# Minibinder variants against a Spirochaetia anti-sigma factor antagonist

Target, an anti-sigma factor antagonist from Spirochaetia: MLDHKVRDGVLIVYLKGRLDVSIANEVEENLNDLIDNQGHKKVILNMQEVDYMSSSGFRACISTLRKLNSKEGALKISNIKPAVKRIFDVIELTSLFDICETEDEALKSF

Starting binder: HFTPEELDRIIWRAADYLVDATIRAAAVFAGQEPTTEEVDAQMTGEEQEAIRLFRLYLRYYKRGDEAGVRAALEAVHRVFQQ

Computed backbone of the complex, before any changes:
Amino acid sequence: MLDHKVRDGVLIVYLKGRLDVSIANEVEENLNDLIDNQGHKKVILNMQEVDYMSSSGFRACISTLRKLNSKEGALKISNIKPAVKRIFDVIELTSLFDICETEDEALKSF
Amino acid sequence: HFTPEELDRIIWRAADYLVDATIRAAAVFAGQEPTTEEVDAQMTGEEQEAIRLFRLYLRYYKRGDEAGVRAALEAVHRVFQQ
């Protein structure tokens, strides 16, 4: 379902479009499978093609972060667009998430 | 008093509420690039108190001040009990 690949032991997930309620729920379900059932512990969410996130989209990111932290893994976000990043900034979620400018930067910081 | 699971639920509930409030507040600017202060000014008094406490929680969290984290989250929890 989710467009993804593995580089150097890191799962890179490519989120796209408008993460409204229904799409955000699908994203969360697929991330749970990749982490819980396929055992990925190091994850990058590449948001280069994400134009909008509902609160459900942000919830999916928070849920994923907490799941990975509980498994001694890590979550990074890369390539976030200014409009989406502003919501992160206003409520200071940038304090919880490791946000990198590029996918390569996120990959190297593991 | 709160278990790690209960603290996680408080964080999640607060973040979800505040993301919704922020998206609504930011929509006033119709795709412009508003400042944090401009978005804050669009929030209700209750929303402003909740985001203030959540930001306080984040500051304690970043410092590694566990007692401060617990106190801030307890205050956040009380906002949602009303």
């Amino acid at each position: 379902m989710l467009d993804h690949k593995v580089r150097d032991g890191v799962l890179i997930v490519y989120l796209k479009g408008r993460l409204d309620v229904s799409i955000a729920n699908e994203v969360e379900e697929n991330l749970n499978d990749l982490i819980d059932n396929q055992g990925h512990k190091k994850v990058i969410l590449n948001m280069q093609e994400v134009d909008y996130m509902s609160s459900s989209g942000f919830r999916a990111c928070i849920s994923t972060l907490r799941k990975l932290n509980s498994k001694e893994g890590a979550l990074k976000i890369s390539n976030i667009k200014p409009a989406v990043k502003r919501i992160f900034d206003v409520i200071e979620l940038t304090s919880l998430f490791d946000i990198c400018e590029t996918e390569d930067e996120a990959l190297k910081s593991f | 008093h709160f278990t790690p699971e209960e603290l996680d639920r408080i964080i999640w509930r607060a973040a979800d509420y505040l993301v919704d409030a922020t998206i609504r507040a930011a929509a006033v600017f119709a795709g412009q690039e508003p400042t944090t202060e401009e978005v804050d000014a669009q929030m209700t008094g209750e929303e402003q108190e909740a985001i203030r406490l959540f930001r306080l929680y984040l500051r304690y969290y970043k410092r590694g001040d566990e007692a401060g984290v617990r106190a801030a989250l307890e205050a956040v929890h009380r906002v949602f009990q009303q």

Every structure and outcome here reflects a computed prediction of the interface rather than a laboratory measurement.

## Helix 1 and its neighbours

Q: The starting binder is the first template, meaning the best design so far. What does Thr22→Tyr + Arg55→Lys do to it?

A: The pair is predicted to weaken binding. In the template, Thr22 on helix 1 rests against target Ile87 and Val90. Arg55 on helix 3 forms a salt bridge with target Glu92 and a hydrogen bond to the backbone of target Val90. Tyrosine may be too bulky, or lysine less able to make both polar contacts, but the variant has no reliable pose to check.

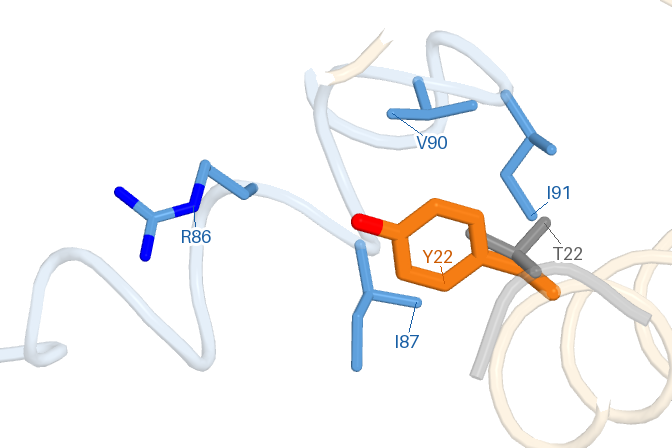
Thr22→Tyr, with the old side chain gray, the new one orange, and target Arg86, Ile87, Val90 and Ile91 blue. In every panel, a dashed line is a polar contact in that particular model; some don't hold up in repeat predictions, and the text doesn't count them.

Q: How does Trp12→Phe + Glu33→Gly fare?

A: It is a poorer predicted binder. The template's Trp12, on helix 1, lies against target Ile62 and Arg66, while its loop residue Glu33 pairs with target Arg86. The smaller ring or the lost charge could be responsible, as the variant's placement is uncertain.

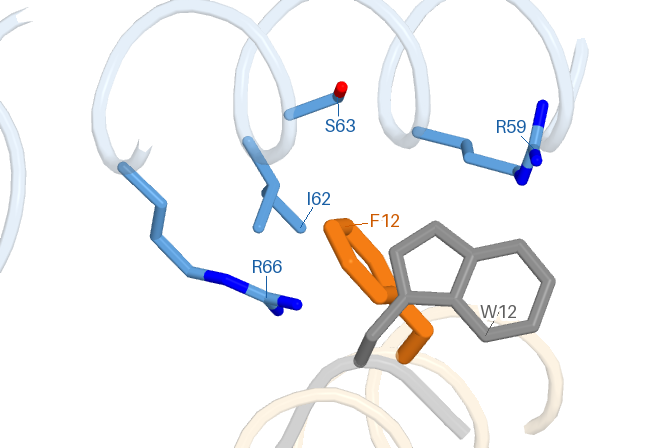
Trp12→Phe near target Ile62 and Arg66, with the variant laid onto the template's pose.

Q: What about Trp12→Phe alone?

A: This change is also predicted to weaken binding, so the ring swap is enough to hurt this template. No dependable pose emerges, but phenylalanine probably covers less of target Ile62 and Arg66.

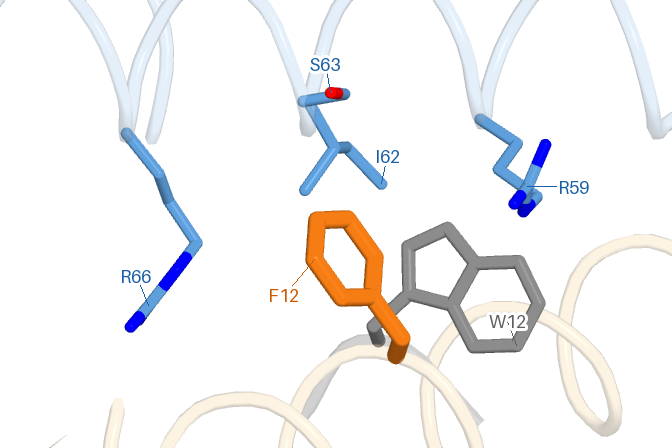
Trp12→Phe beside target Arg59, Ile62, Ser63 and Arg66.

Q: What follows from Asp20→Glu + Ile23→Gln?

A: The result is a poorer predicted binder. On the template's helix 1, Asp20 hydrogen-bonds to target Ser55, and Ile23 touches target Ser54 and Ile87. Lengthening the acid could spoil that bond, and glutamine is less hydrophobic than isoleucine. The new contacts are unresolved, and neither change can be singled out.

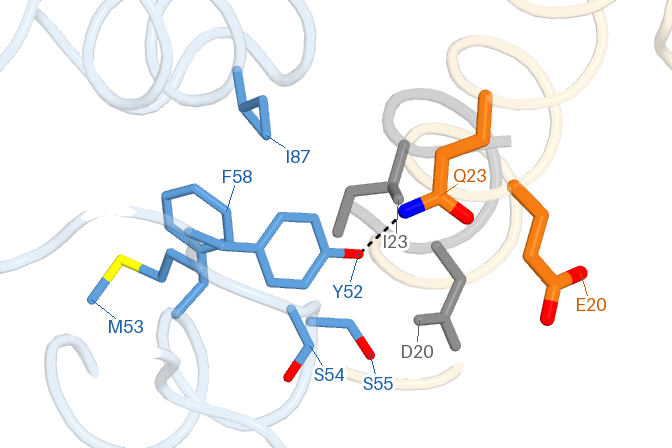
Asp20→Glu + Ile23→Gln near target Ser54, Ser55 and Ile87.

Q: How does Asp8→Arg + Glu33→Met compare with the template?

A: It is a far poorer predicted binder. Asp8 on helix 1 only grazes target Arg66, while Glu33 forms a salt bridge with target Arg86. Removing both acids and adding a positive charge plausibly suits these arginines badly, though no trustworthy pose confirms this.

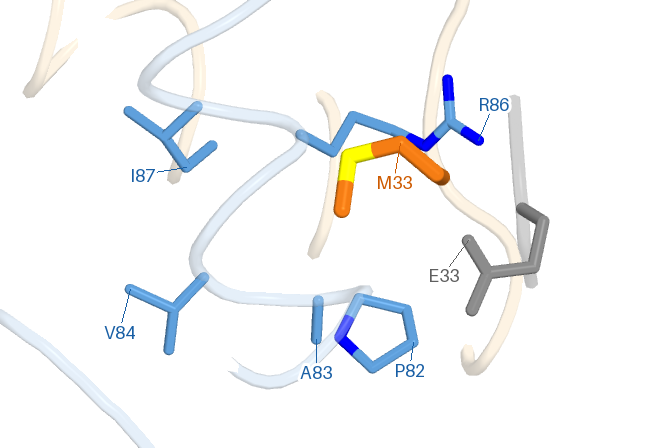
Glu33→Met near target Ala83, Arg86 and Ile87, with the variant superimposed on the template's pose.

Q: What is the effect of Thr22→Phe?

A: Predicted binding weakens, and the variant cannot be placed with certainty. Both variants with a ring at binder position 22 fare worse, suggesting limited room against target Ile87 and Val90.

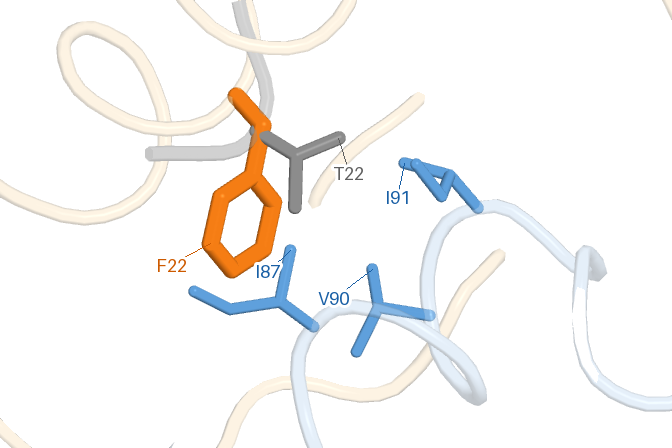
Thr22→Phe beside target Ile87, Val90 and Ile91.

## Helix 2 and the flanking helices

Q: What happens with Asp40→Ile, on helix 2?

A: The variant is a better predicted binder and becomes the template. Old and new side chains alike only brush target Val90, so direct contacts do not explain the gain. Removing a charge near a hydrophobic surface may help.

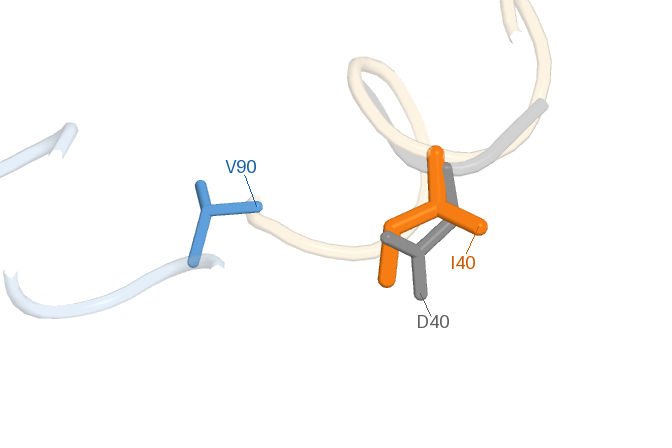
Asp40→Ile near target Val90.

Q: With Ile40 in place, what does Trp12→Phe + Gln48→Lys do?

A: Predicted binding is about the same, and the template stays. Phe12 keeps tryptophan's contact with target Ile62 and leans on target Arg59 instead of Arg66. Position 48, on helix 3, has no lasting target contact with either side chain. The smaller ring's cost evidently depends on the rest of the binder.

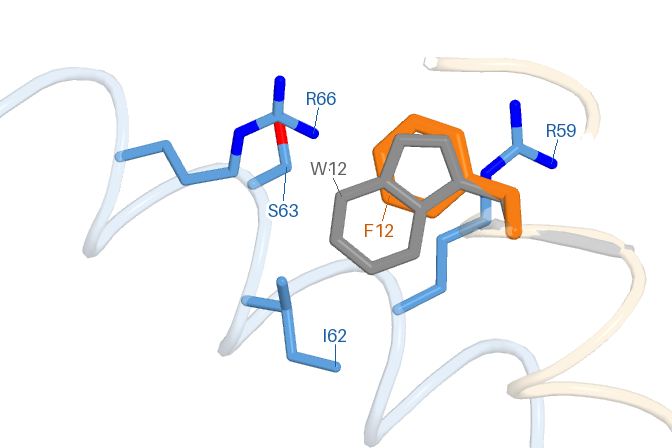
Trp12→Phe near target Arg59, Ile62 and Arg66, with the template laid onto the variant's pose.

Q: Where does Leu18→Val + Asp20→Tyr rank?

A: It is a comparable predicted binder and is not kept. On helix 1, valine meets target Ile91 as leucine does. Asp20 only skims target Ser55 in this template, and Tyr20 finds no steady partner. Gains elsewhere, including a hydrogen bond from binder Asp16 to the backbone of target Ser55, may offset losses such as the salt bridge from binder Asp8 to target Arg66.

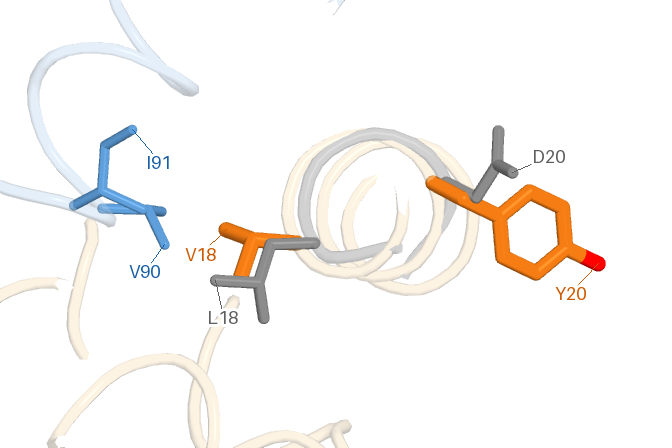
Leu18→Val + Asp20→Tyr with target Val90 and Ile91, the template superimposed on the variant's pose.

Q: What comes of Thr36→Leu + Ile40→Leu, both on helix 2?

A: Together they are predicted to weaken binding. Position 36 still sits against target Val90, and position 40 still hardly reaches it. Binder Ile51 loses its contact with that valine, while binder Lys62 gains a hydrogen bond to the backbone of target Ser95. The packing may be disturbed, but either leucine could be the cause.

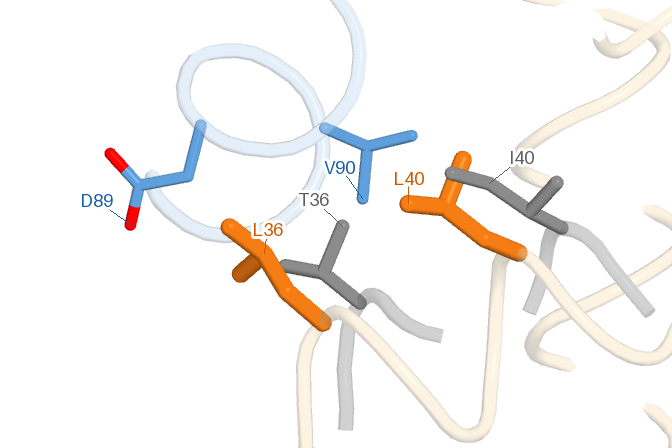
Thr36→Leu + Ile40→Leu near target Asp89 and Val90.

## The middle of helix 1

Q: How does the template respond to Ala15→Leu?

A: The change is predicted to strengthen binding greatly, and it is carried forward. Alanine scarcely reaches target Ile62, whereas leucine nestles against target Phe58 and Arg59. Binder Ile40 also settles onto target Val90. The larger hydrophobic side chain probably fills space that alanine leaves empty.

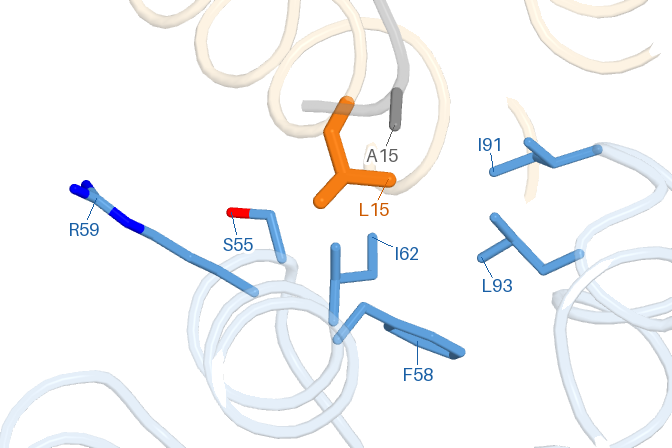
Ala15→Leu among target Phe58, Arg59, Ile62 and Ile91.

Q: And Leu15→Lys, at the same position?

A: This gives a far poorer predicted binder. Lysine touches target Ile62 in place of Phe58 and Arg59. Binder Asp16 loses target Ser55 and binder Val19 loses target Ile87, although binder Ile51 gains target Ile91. A positive charge is probably costly in a largely hydrophobic site beside an arginine.

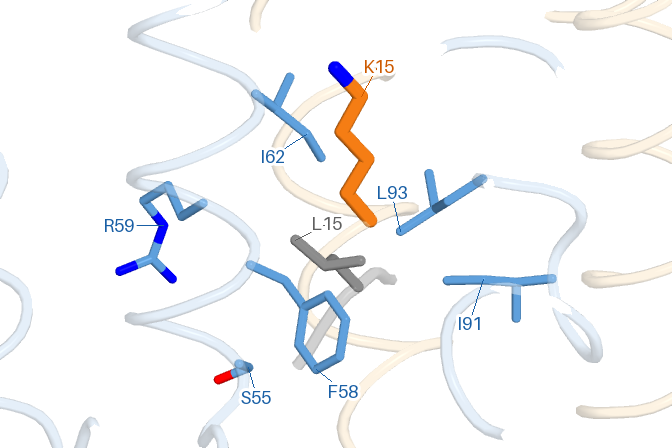
Leu15→Lys among target Ser55, Phe58, Arg59 and Ile62.

## Helix 3, the loop and the later turns of helix 1

Q: What does Phe54→Trp do on helix 3?

A: It leaves predicted binding essentially unchanged, so Phe54 stays. Both rings contact target Ile91, and tryptophan adds a hydrogen bond to its backbone. Binder Leu15 gains target Ile62, but binder Leu18 and Leu58 lose target Ile91 and Leu93, respectively. The lost packing may cancel the gains.

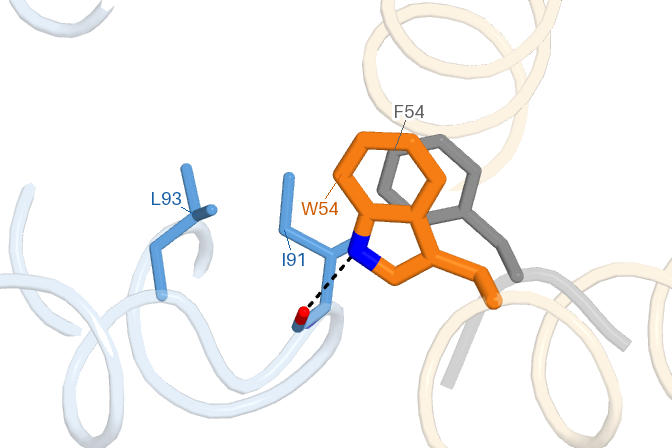
Phe54→Trp beside target Ile91 and Leu93.

Q: How does Ile23→Met + Phe54→Tyr compare?

A: The variant is a similar predicted binder and is set aside. Methionine retains isoleucine's contacts with target Tyr52 and Ile87, and tyrosine retains phenylalanine's with target Ile91. Both positions appear to tolerate conservative changes.

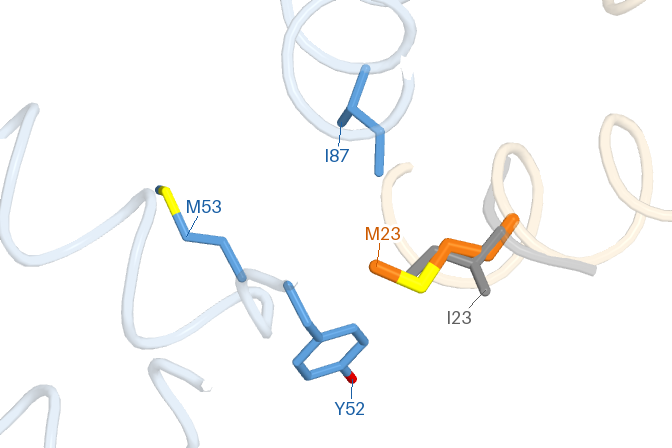
Ile23→Met near target Tyr52, Met53 and Ile87.

Q: What is the outcome of Pro34→Gln, in the loop?

A: Predicted binding holds steady, and the template keeps proline. Either residue lies against target Arg86, suggesting that this contact does not need proline's rigid ring.

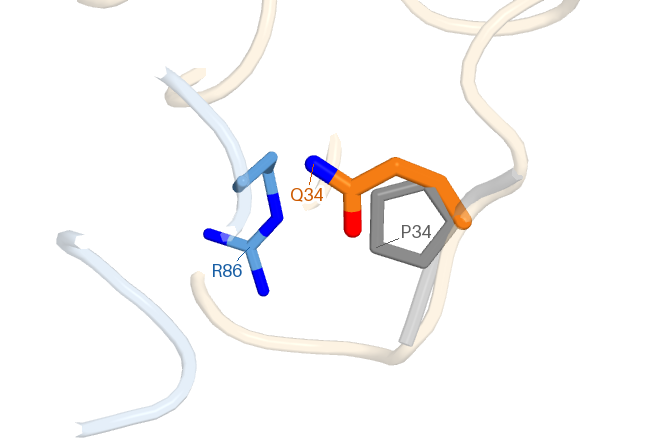
Pro34→Gln beside target Arg86.

Q: What happens with Val19→Met, on helix 1?

A: It is predicted to weaken binding sharply. Valine fits against target Ser55, Phe58 and Ile87. Methionine keeps these partners and adds target Ser54, so lost contacts do not explain the drop. The longer side chain may crowd a site that valine already fills.

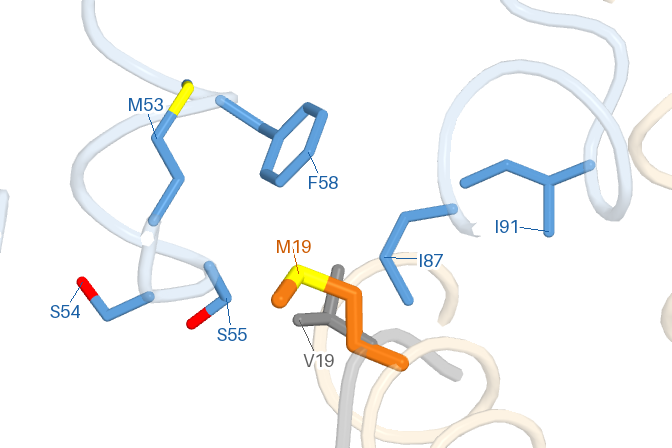
Val19→Met among target Ser54, Ser55, Phe58 and Ile87.

Q: How does Ile23→Arg + Ile51→Leu fare?

A: It is a better predicted binder, and both changes enter the template. Arg23 preserves the packing against target Tyr52 and Ile87 and adds a hydrogen bond to the backbone of target Met53. On helix 3, Ile51 only grazes target Val90, whereas Leu51 engages target Val90 and Ile91. Binder Tyr61 gains target Arg66, while binder Ile40 loses target Val90. The added bond, the closer packing or both could account for the gain.

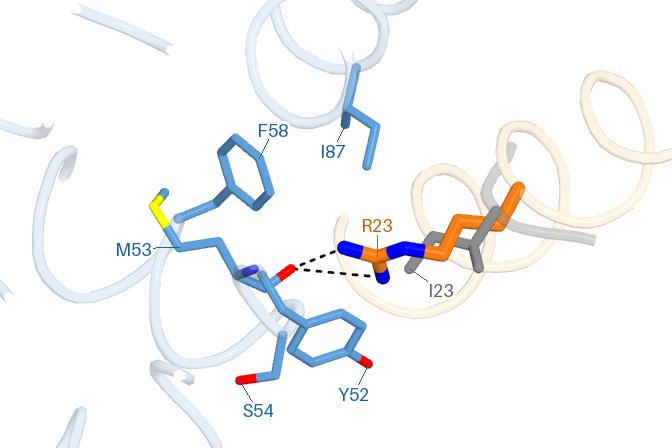
Ile23→Arg near target Tyr52, Met53 and Ile87.

Q: What follows from Leu58→Arg, on helix 3?

A: A poorer predicted binder results. Leucine sits against target Ile91 and Leu93, while arginine contacts target Leu96 instead. Binder Tyr61 also loses target Arg66 and Leu96. This hydrophobic patch probably accommodates a charged group poorly.

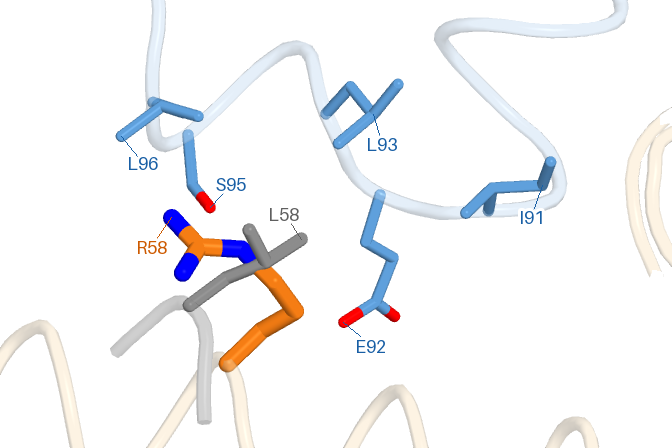
Leu58→Arg near target Ile91, Leu93 and Leu96.

Q: What is the effect of Arg23→Gln?

A: Predicted binding stays level, and arginine is retained. Glutamine keeps the contact with target Tyr52 and the hydrogen bond to the backbone of target Met53. It gives up target Ile87, and binder Tyr61 loses target Arg66. A positive charge therefore seems unnecessary at position 23.

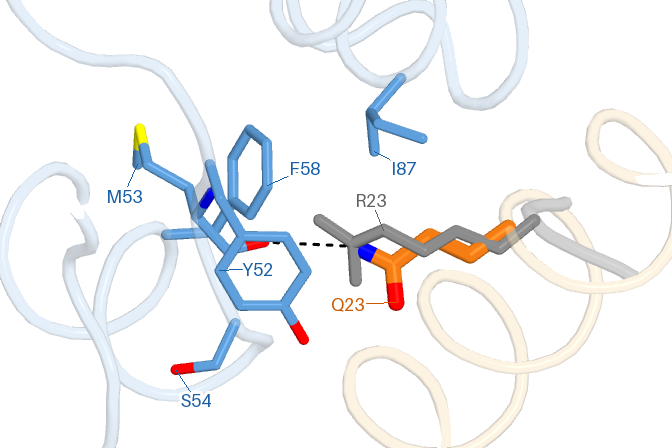
Arg23→Gln near target Tyr52, Met53 and Ile87.

## The interface as a whole

The best design carries Ala15→Leu + Ile23→Arg + Asp40→Ile + Ile51→Leu and is a far better predicted binder than the start.

Its sequence: HFTPEELDRIIWRALDYLVDATRRAAAVFAGQEPTTEEVIAQMTGEEQEALRLFRLYLRYYKRGDEAGVRAALEAVHRVFQQ

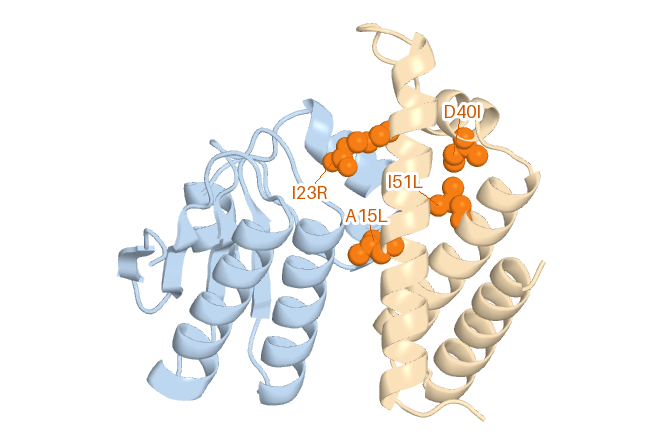
The final complex, with the target pale blue, the binder pale orange and the side chains that differ from the start as orange spheres.

The predictions favor a closely fitted hydrophobic centre. On helix 1, this means leucine at 15 against target Phe58 and Arg59, compact valine at 19, and a small residue such as threonine at 22. Tryptophan is the safer ring at 12. On helix 3, leucines at 51 and 58 and an aromatic ring at 54 cover target Val90, Ile91 and Leu93. Isoleucine is favored over aspartate at binder position 40, for reasons the contacts leave unclear.

Polar contacts surround this centre in the best model, though most are not tested individually. Binder Asp8 pairs with target Arg66, and binder Arg55 and Arg59 pair with target Glu92. Binder Asp16 hydrogen-bonds to target Ser55. At position 23, arginine and glutamine both reach the backbone of target Met53 and serve about equally well.

The predictions argue against positive charges at binder positions 15 and 58, methionine at 19, aromatic rings at 22, and replacing the acids at 8 and 33 together with arginine and methionine.